Scientist: DsrB, from Enterobacterales, presents a site where exposed hydrophobic side chains lie among acidic ones. How can an antibody Fv cover the greasy parts while satisfying the charges?

The target sequence: MKLHERVTVKTDGGPRRIGTIQAIEEFSEGVMYLVALDEYPTGIWFFNETSHPDGIFVEPLTEPAK

The starting Fv: VH: QVQLQESGPGLVKPSETLSLTCTVSGGSIGFGALYWGWIRQPPGKGLEWIGSINASGSTNYNPSLKSRVTISVDTSKNQFSLKMNSMTAADTAVYYCARELEVDFDGSLDRLSYLFNYWGQGTLVTVSS VL: QSALTQPPSVSGAPGQRVAISCTGSSANIGAGNYVHWYQQLPRTAPKLLIYGNKRRASGVPDRFSGSQSGTSASLVITGLQPEDEADYFCQSQDSSTGELVFGTGTKVTVL

Predicted structure:
């Protein structure tokens, strides 16, 4: 995922929220994304954990390939 | 890679006002909703959070210091600043600026966490008559 | 008191395991707030080491690990190395005030 890409974010108790990536930080155990959510444009960092399927919070809005 | 550098006087007289500036390079202070923090460390002692600010000017302050602290941001210069009134000898410390991340680790959107992932080198401020 | 409590010092020989406790209260760690850890080498600024209780910052070796239970957190260093000699600080936040709180600090000495 790249800067300015439109994404969906997994949150508790509701549909995935839509936002825009504003920054990316690589960590030993995964990647942290600053996402300006459409309803929270100040931005929040979400973490995608490399080794845990349930630890993937941020995904591309448009799915790859047909 | 974001870099932060503190600048300002190293000596302040008692009762006077401290003014420090942090210059950010390798990234924009106004890009996204990043927080920027001030932390201090008295010589040989621990760390104390002073306060934080984002690019829109929203601030959070340590309740014990709030009455004499003002943090401000100047996005055109890529800087944020600390002003602390009524300095005393107890305020002698190394002052750090840092980039602060607001993180949601569990998707709750209710329980946000704050951490400091890049720090300046620090500047010693001595309060002495 | 708004600080998290840490032992003032711990020590170990190279290759040994040391553990650093970080004791909070129901208002901070016990409220479910995450704990972060910083390493401060002599005469340098603190550096993020562990975040979100257990995750390692970029470039941090896997001999560093963190955990949280109840009102306390722990940083463990296995395979202790001479370069691990530093001060270590935990950090969390107070749910009632929003105050960001640091631990009292622990000096790790490598014998």
């Amino acid at each position: 995922m790249k800067l300015h890409e439109r994404v969906t974010v997994k949150t508790d108790g509701g549909p995935r929220r839509i936002g825009t990536i504003q920054a990316i930080e690589e960590f030993s155990e995964g990647v942290m994304y600053l996402v300006a959510l459409d309803e929270y444009p100040t931005g929040i960092w979400f973490f995608n954990e490399t080794s845990h399927p349930d630890g993937i919070f941020v995904e591309p809005l448009t799915e790859p390939a047909k | 890679q974001v870099q932060l550098q503190e600048s300002g006087p190293g000596l302040v007289k008692p009762s006077e006002t401290l003014s420090l500036t942090c210059t950010v390079s390798g990234g924009s202070i106004g890009f996204g909703a990043l927080y920027w923090g001030w932390i201090r460390q008295p010589p040989g002692k621990g760390l104390e959070w002073i306060g934080s600010i984002n690019a829109s000017g929203s601030t959070n302050y340590n309740p014990s210091l709030k009455s004499r602290v003002t943090i401000s941001v100047d996005t055109s210069k890529n800087q944020f600043s600390l002003k602390m009134n009524s300095m005393t000898a107890a305020d002698t410390a190394v002052y750090y600026c840092a980039r602060e991340l607001e993180v949601d680790f569990d998707g709750s959107l209710d329980r946000l966490s704050y951490l400091f992932n890049y720090w300046g080198q620090g500047t010693l401020v001595t309060v002495s008559s | 008191q708004s600080a998290l409590t840490q032992p003032p010092s711990v020590s170990g020989a190279p290759g040994q395991r040391v553990a650093i406790s970080c004791t909070g209260s129901s208002a901070n760690i016990g409220a479910g707030n995450y704990v972060h850890w910083y390493q401060q080498l002599p005469r340098t600024a603190p550096k993020l080491l562990i975040y979100g209780n257990k995750r390692r910052a970029s470039g941090v070796p896997d001999r560093f690990s963190g955990s949280q239970s109840g009102t306390s957190a722990s940083l463990v260093i296995t395979g202790l190395q001479p370069e691990d000699e530093a001060d270590y600080f935990c950090q969390s936040q107070d749910s009632s005030t929003g105050e960001l709180v640091f631990g009292t600090g622990t000096k790790v000495t490598v014998l």

Colleague: Every structure and binding effect here is a computational prediction, with no laboratory measurement behind it. H: and L: mark the antibody's heavy and light chains, each numbered sequentially; unprefixed residues are the target's. Each variant is built on, and compared with, the best design so far, the baseline.

Scientist: In CDR-L2, L:S58 grazes E26, F27 and S28. Does L:S58G help or harm predicted binding?

Colleague: It harms it, and no reliable pose emerges. Glycine may leave this loop too flexible.

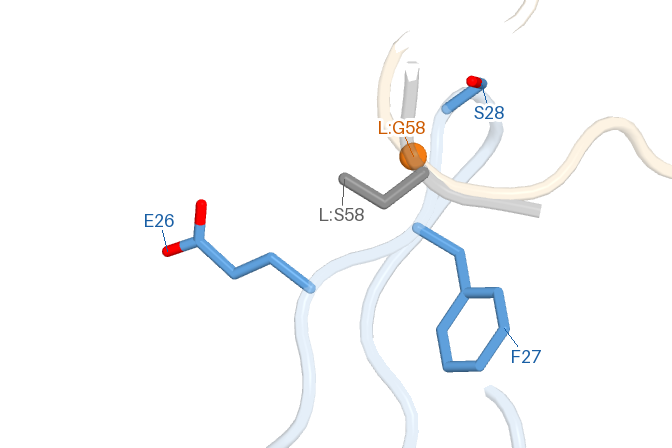
L:S58G beside E26, F27 and S28, with the old side chain gray, the new orange and target residues blue. The close-ups each come from a single predicted structure, whose polar contacts are dashed; the text counts only contacts that most of the models share.

Scientist: Next is H:V103L/H:G107I/L:Y51F. H:V103 rests on M32 and W45, H:G107 hydrogen-bonds backbone to backbone with D12, and L:Y51 touches F27, M32 and F47. Is this a stronger binder?

Colleague: No, it is predicted weaker, with an uncertain pose. Added bulk might crowd CDR-H3, but no single substitution can be blamed.

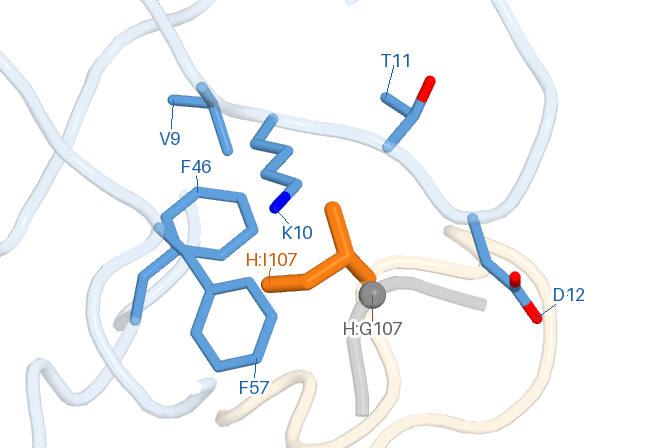
H:G107I near K10, T11, D12 and F46.

Scientist: H:G32 in CDR-H1 skims Q22, L34 and T42. Is H:G32E better, worse or the same?

Colleague: About the same, by prediction. The glutamate leans on T42 but finds no charged partner, so the baseline stays.

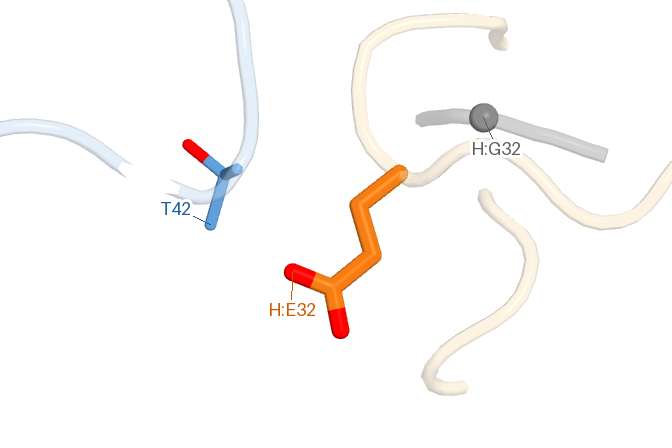
H:G32E beside T42, with the old binder overlaid on the new pose.

Scientist: What does H:N54Y/H:D104G/L:S58N do to affinity? H:N54 has no stable contact, H:D104 pairs with W45's backbone and touches F46, and L:S58 only brushes its loop.

Colleague: It raises predicted affinity and becomes the baseline. H:Y54 lies against T42 and hydrogen-bonds to its backbone, while L:N58 reaches the E26 and S28 backbones and rests on F27. H:G104 keeps the W45 pairing. Shedding a carboxylate beside F46 may help too, but the contributions can't be separated.

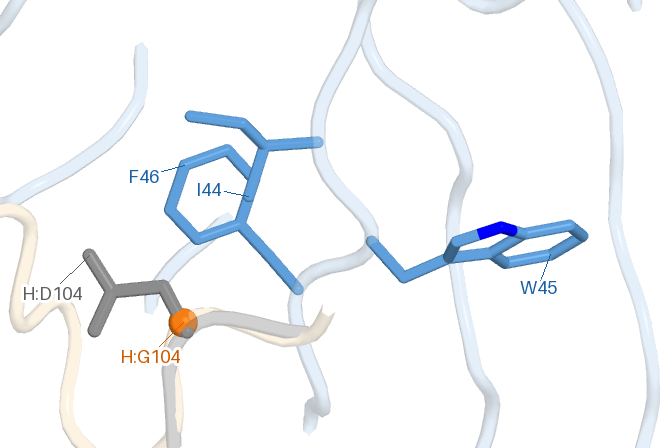
H:D104G alongside I44, W45 and F46.

Scientist: H:A33 sits against L34 and G43 and bonds to T42 and W45. H:E102 bonds to Y40 and W45, and H:V103 covers M32 and W45. True or false: H:A33E/H:E102F/H:V103M strengthens binding.

Colleague: False; predicted binding is far weaker, without a dependable pose. Larger side chains around W45 may simply not fit together.

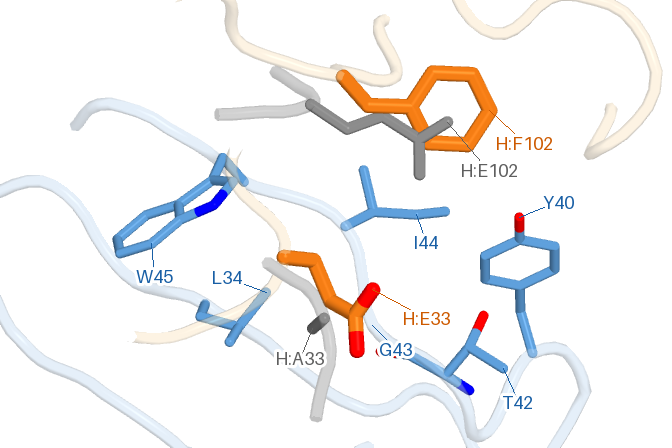
H:A33E and H:E102F near L34, Y40, T42 and W45.

Scientist: Would H:E102R alone, replacing the glutamate that bonds to Y40, strengthen the grip?

Colleague: Yes, in the model, and it joins the baseline. Arginine keeps the W45 backbone pairing and hydrogen-bonds to T42 and the G43 backbone. Its long reach and positive charge plausibly suit this acidic target.

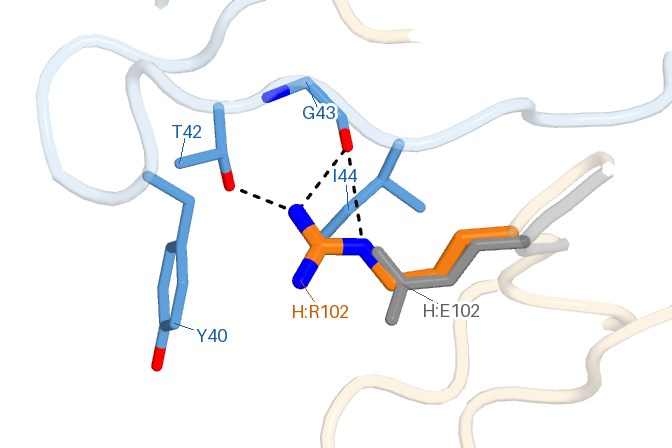
H:E102R among Y40, T42, G43 and I44.

Scientist: H:S108 just brushes D12. Does H:S108A help or harm?

Colleague: Neither, really, in the prediction. Alanine is equally peripheral, so the hydroxyl seems dispensable here. Serine stays.

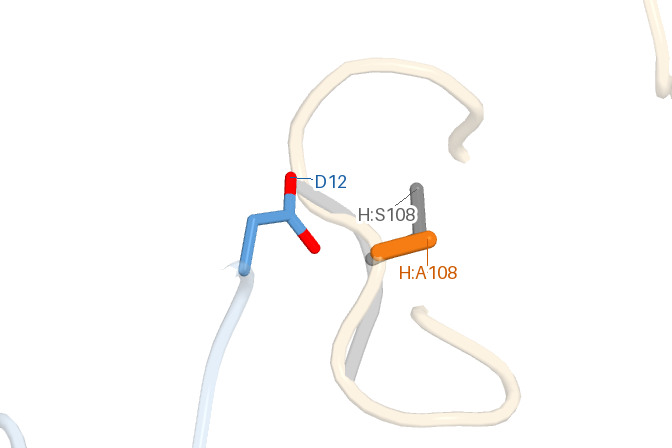
H:S108A next to D12.

Scientist: L:N58 touches F27 and bonds to the E26 and S28 backbones. Is L:N58D stronger?

Colleague: No, it is computed as equivalent and isn't kept. Aspartate retains the F27 and S28 contacts, suggesting that the lost E26 bond matters little.

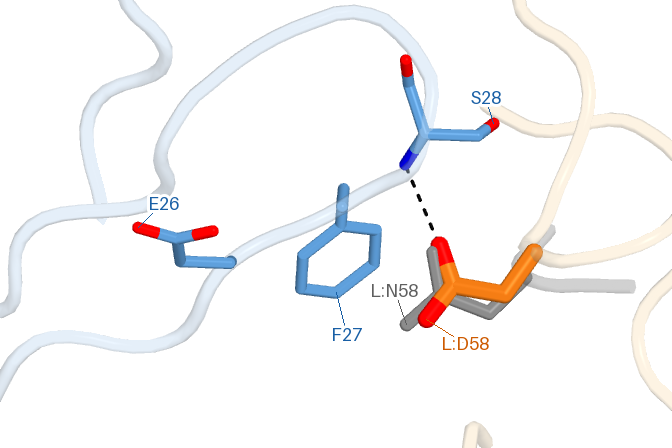
L:N58D beside E26, F27 and S28.

Scientist: H:D110 sits near the like-charged D12, while L:R55 lies on F47 and salt-bridges E49. Is H:D110T/L:R55L better, worse or the same?

Colleague: Better, as modelled, giving a new baseline. H:T110 hydrogen-bonds to D12, and L:L55 still packs against F47 and E49, while L:K54 takes over the salt bridge. Relieving repulsion is a plausible reason, though neither substitution appears alone.

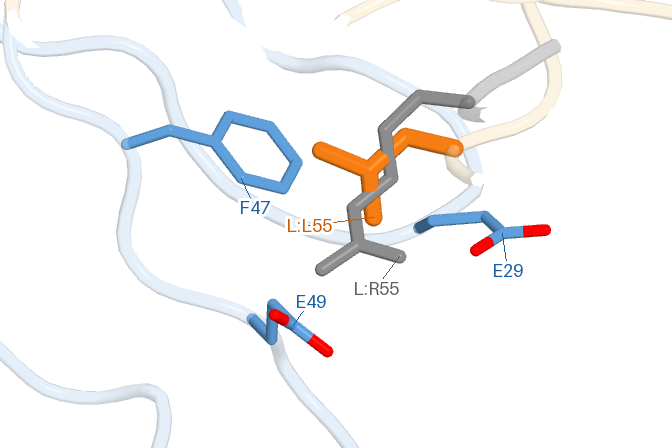
L:R55L with E29, F47 and E49.

Scientist: H:G104 pairs with W45's backbone. H:L109 nestles among T11, R17, L37, Y40 and F46. What does H:G104L/H:L109E do to affinity?

Colleague: It lowers predicted affinity sharply. H:L104 adds contacts with I44, F46 and F47, and H:E109 salt-bridges R17, but the old leucine's packing disappears, as do H:R102's bonds to T42 and G43. A salt bridge is probably poor compensation for that hydrophobic fit, although H:L104 may share the blame.

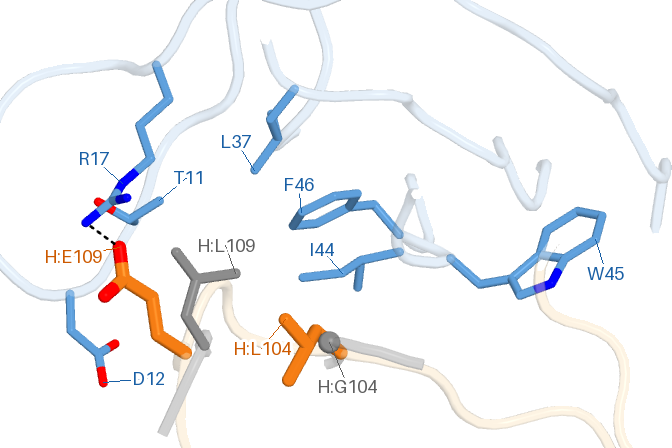
H:G104L and H:L109E near R17, L37, W45 and F46.

Scientist: H:F31 now touches A23, and H:G107 pairs with D12's backbone. True or false: H:F31L/H:G107R strengthens binding.

Colleague: False; the prediction is far weaker, with no trustworthy pose. As with isoleucine earlier, position H:107 may lack room for a side chain, but other substitutions accompany it each time.

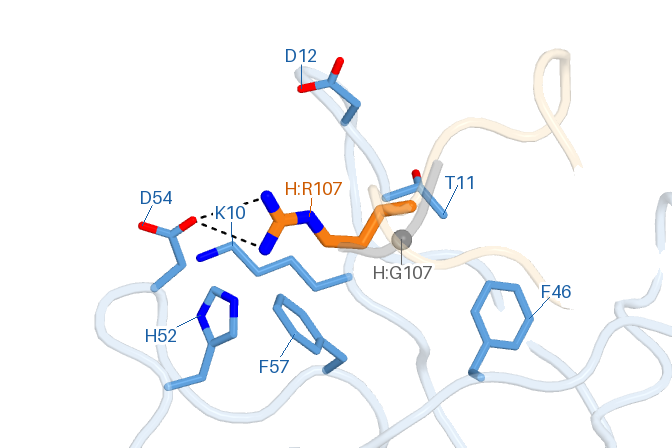
H:G107R near K10, D12, F46 and F57.

Scientist: H:A33 contacts the target's L34 and G43, H:L34 rests on W45, and H:R102 bonds to T42, G43 and W45. Would H:A33L/H:L34Y/H:R102L tighten the grip?

Colleague: No, predicted binding stays roughly level, and the baseline stands. H:L33 reaches Q22, and H:Y34 bonds to E25 while still covering W45. These gains may offset H:L102 keeping only the backbone pairing.

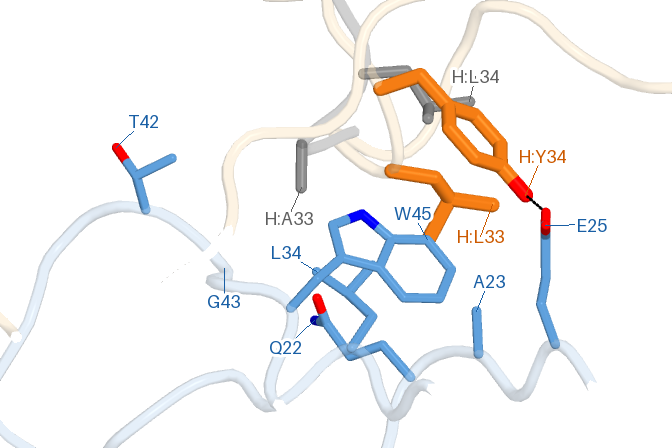
H:A33L and H:L34Y near Q22, E25, L34 and W45.

Scientist: L:N58 currently contacts F27 and S28's backbone. Does reverting with L:N58S help or harm?

Colleague: Neither, according to the model. Serine merely grazes S28, while L:R56 picks up a bond there. Asparagine stays, but various small polar residues apparently serve.

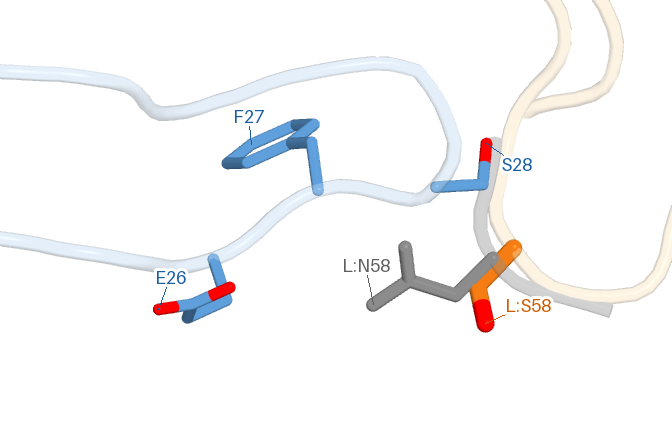
L:N58S beside E26, F27 and S28.

Scientist: Is H:R102S/H:T110Y/L:Y51H stronger? It replaces the arginine bonded to T42 and G43, the threonine bonded to D12, and the tyrosine against F27 and F47.

Colleague: No, it is predicted far weaker. H:S102 keeps only the W45 pairing, H:Y110 touches D12 without hydrogen bonding, and L:H51 retains the aromatic contacts. H:D106 also nears the like-charged E49, which loses its bridge to L:K54. These polar setbacks probably add up.

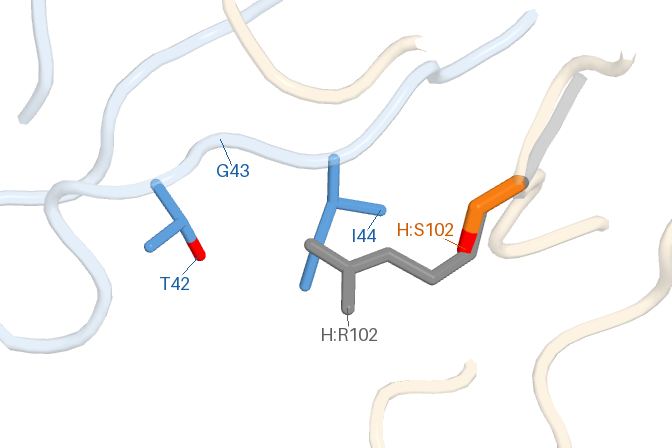
H:R102S near T42, G43 and I44.

Scientist: H:F31 touches A23, H:L101 lies on W45, and H:V103 on M32 and W45. Is H:F31W/H:L101F/H:V103N better, worse or the same?

Colleague: Far worse, by prediction, with no settled pose. Extra bulk and a polar amide may spoil the hydrophobic cover over W45, though the culprit is unresolved.

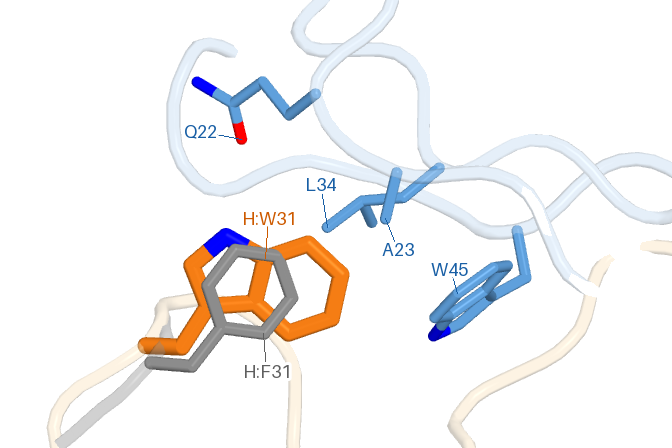
H:F31W near Q22, A23, L34 and W45.

Scientist: The framework residue L:Y51 lies against F27 and F47. What does L:Y51V do to affinity?

Colleague: It raises predicted affinity and is carried forward. Valine touches only F27, but L:L48 now reaches F27 too, L:R56 pairs with S28's backbone, and H:Y118 bonds to E25. Some contacts go, including the L:K54 salt bridge. Removing the ring perhaps lets the surfaces settle closer.

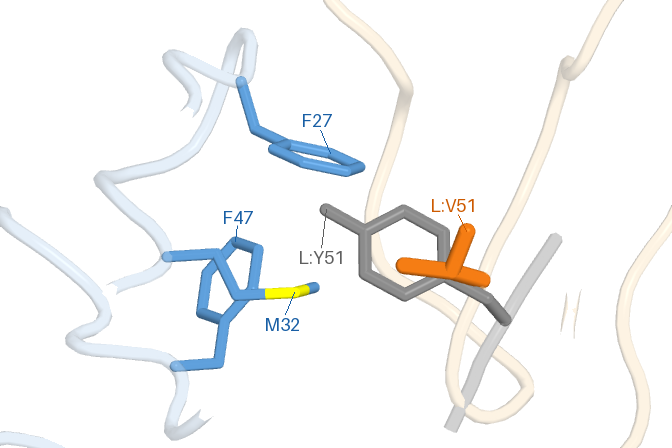
L:Y51V with F27, M32 and F47.

Scientist: L:A57 touches F27 and bonds through its backbone to S28. True or false: L:A57Y strengthens binding.

Colleague: False; modelled binding weakens. Tyrosine keeps those contacts, but L:L48 leaves F27, L:L55 leaves E29, and H:Y54 loses its bond to T42. The ring may nudge the whole Fv out of position.

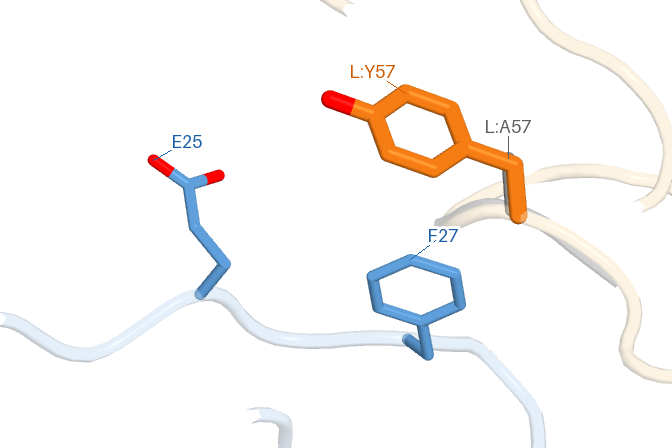
L:A57Y beside E25 and F27.

Scientist: H:R102 bonds to T42, G43 and W45, H:S108 now bonds to D12, and L:L55 touches E29, F47 and E49. Would H:R102I/H:S108N/L:L55H strengthen the grip?

Colleague: No, the predicted grip weakens. H:I102 keeps only the W45 pairing, H:N108 lets go of D12, and L:H55 loses E29. Giving up arginine's bonds without compensation is a plausible cause, but it isn't isolated.

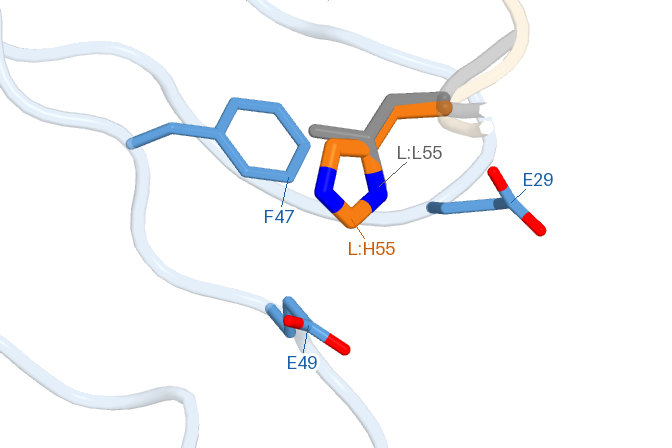
L:L55H with E29, F47 and E49.

Scientist: Which design comes out best overall?

Colleague: The one carrying H:N54Y/H:E102R/H:D104G/H:D110T/L:Y51V/L:R55L/L:S58N. It is predicted to bind far better than the start, with a confidently modelled interface.

Its sequence: VH: QVQLQESGPGLVKPSETLSLTCTVSGGSIGFGALYWGWIRQPPGKGLEWIGSIYASGSTNYNPSLKSRVTISVDTSKNQFSLKMNSMTAADTAVYYCARELRVGFDGSLTRLSYLFNYWGQGTLVTVSS VL: QSALTQPPSVSGAPGQRVAISCTGSSANIGAGNYVHWYQQLPRTAPKLLIVGNKLRANGVPDRFSGSQSGTSASLVITGLQPEDEADYFCQSQDSSTGELVFGTGTKVTVL

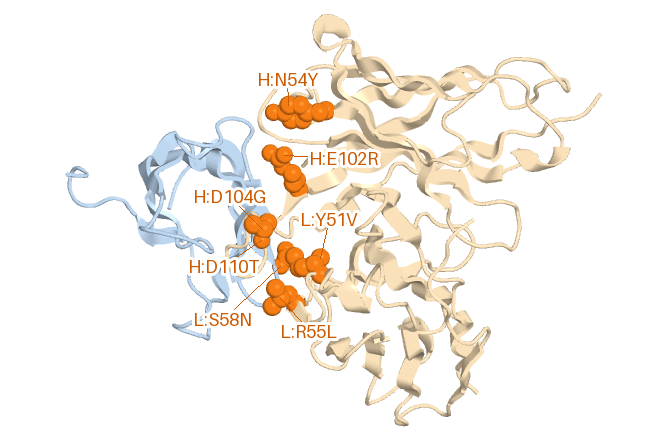
The final complex, target pale blue and binder pale orange, with side chains that differ from the start as orange spheres.

Scientist: So what does this target want from a binder?

Colleague: The predictions favor a CDR-H3 that pairs its backbone with W45 through H:102 and H:104, and with D12 through glycine at H:107. They favor aliphatic side chains at H:101 and H:103 over W45, and leucine at H:109 against F46 and its neighbors.

Around that core, arginine at H:102 and tyrosine at H:54 engage the T42 loop, H:R99 and L:R56 meet E25 and E29, and neutral threonine at H:110 suits D12. On the light chain, the preference is for compact hydrophobic residues at L:51 and L:57 against F27, leucine at L:55 against F47, and a small polar residue at L:58.

They disfavor glycine at L:58 and a bulky ring at L:57. More tentatively, since the evidence comes from combined substitutions, avoid an acid beside D12, a charge at H:109, and replacing H:V103 or H:G107.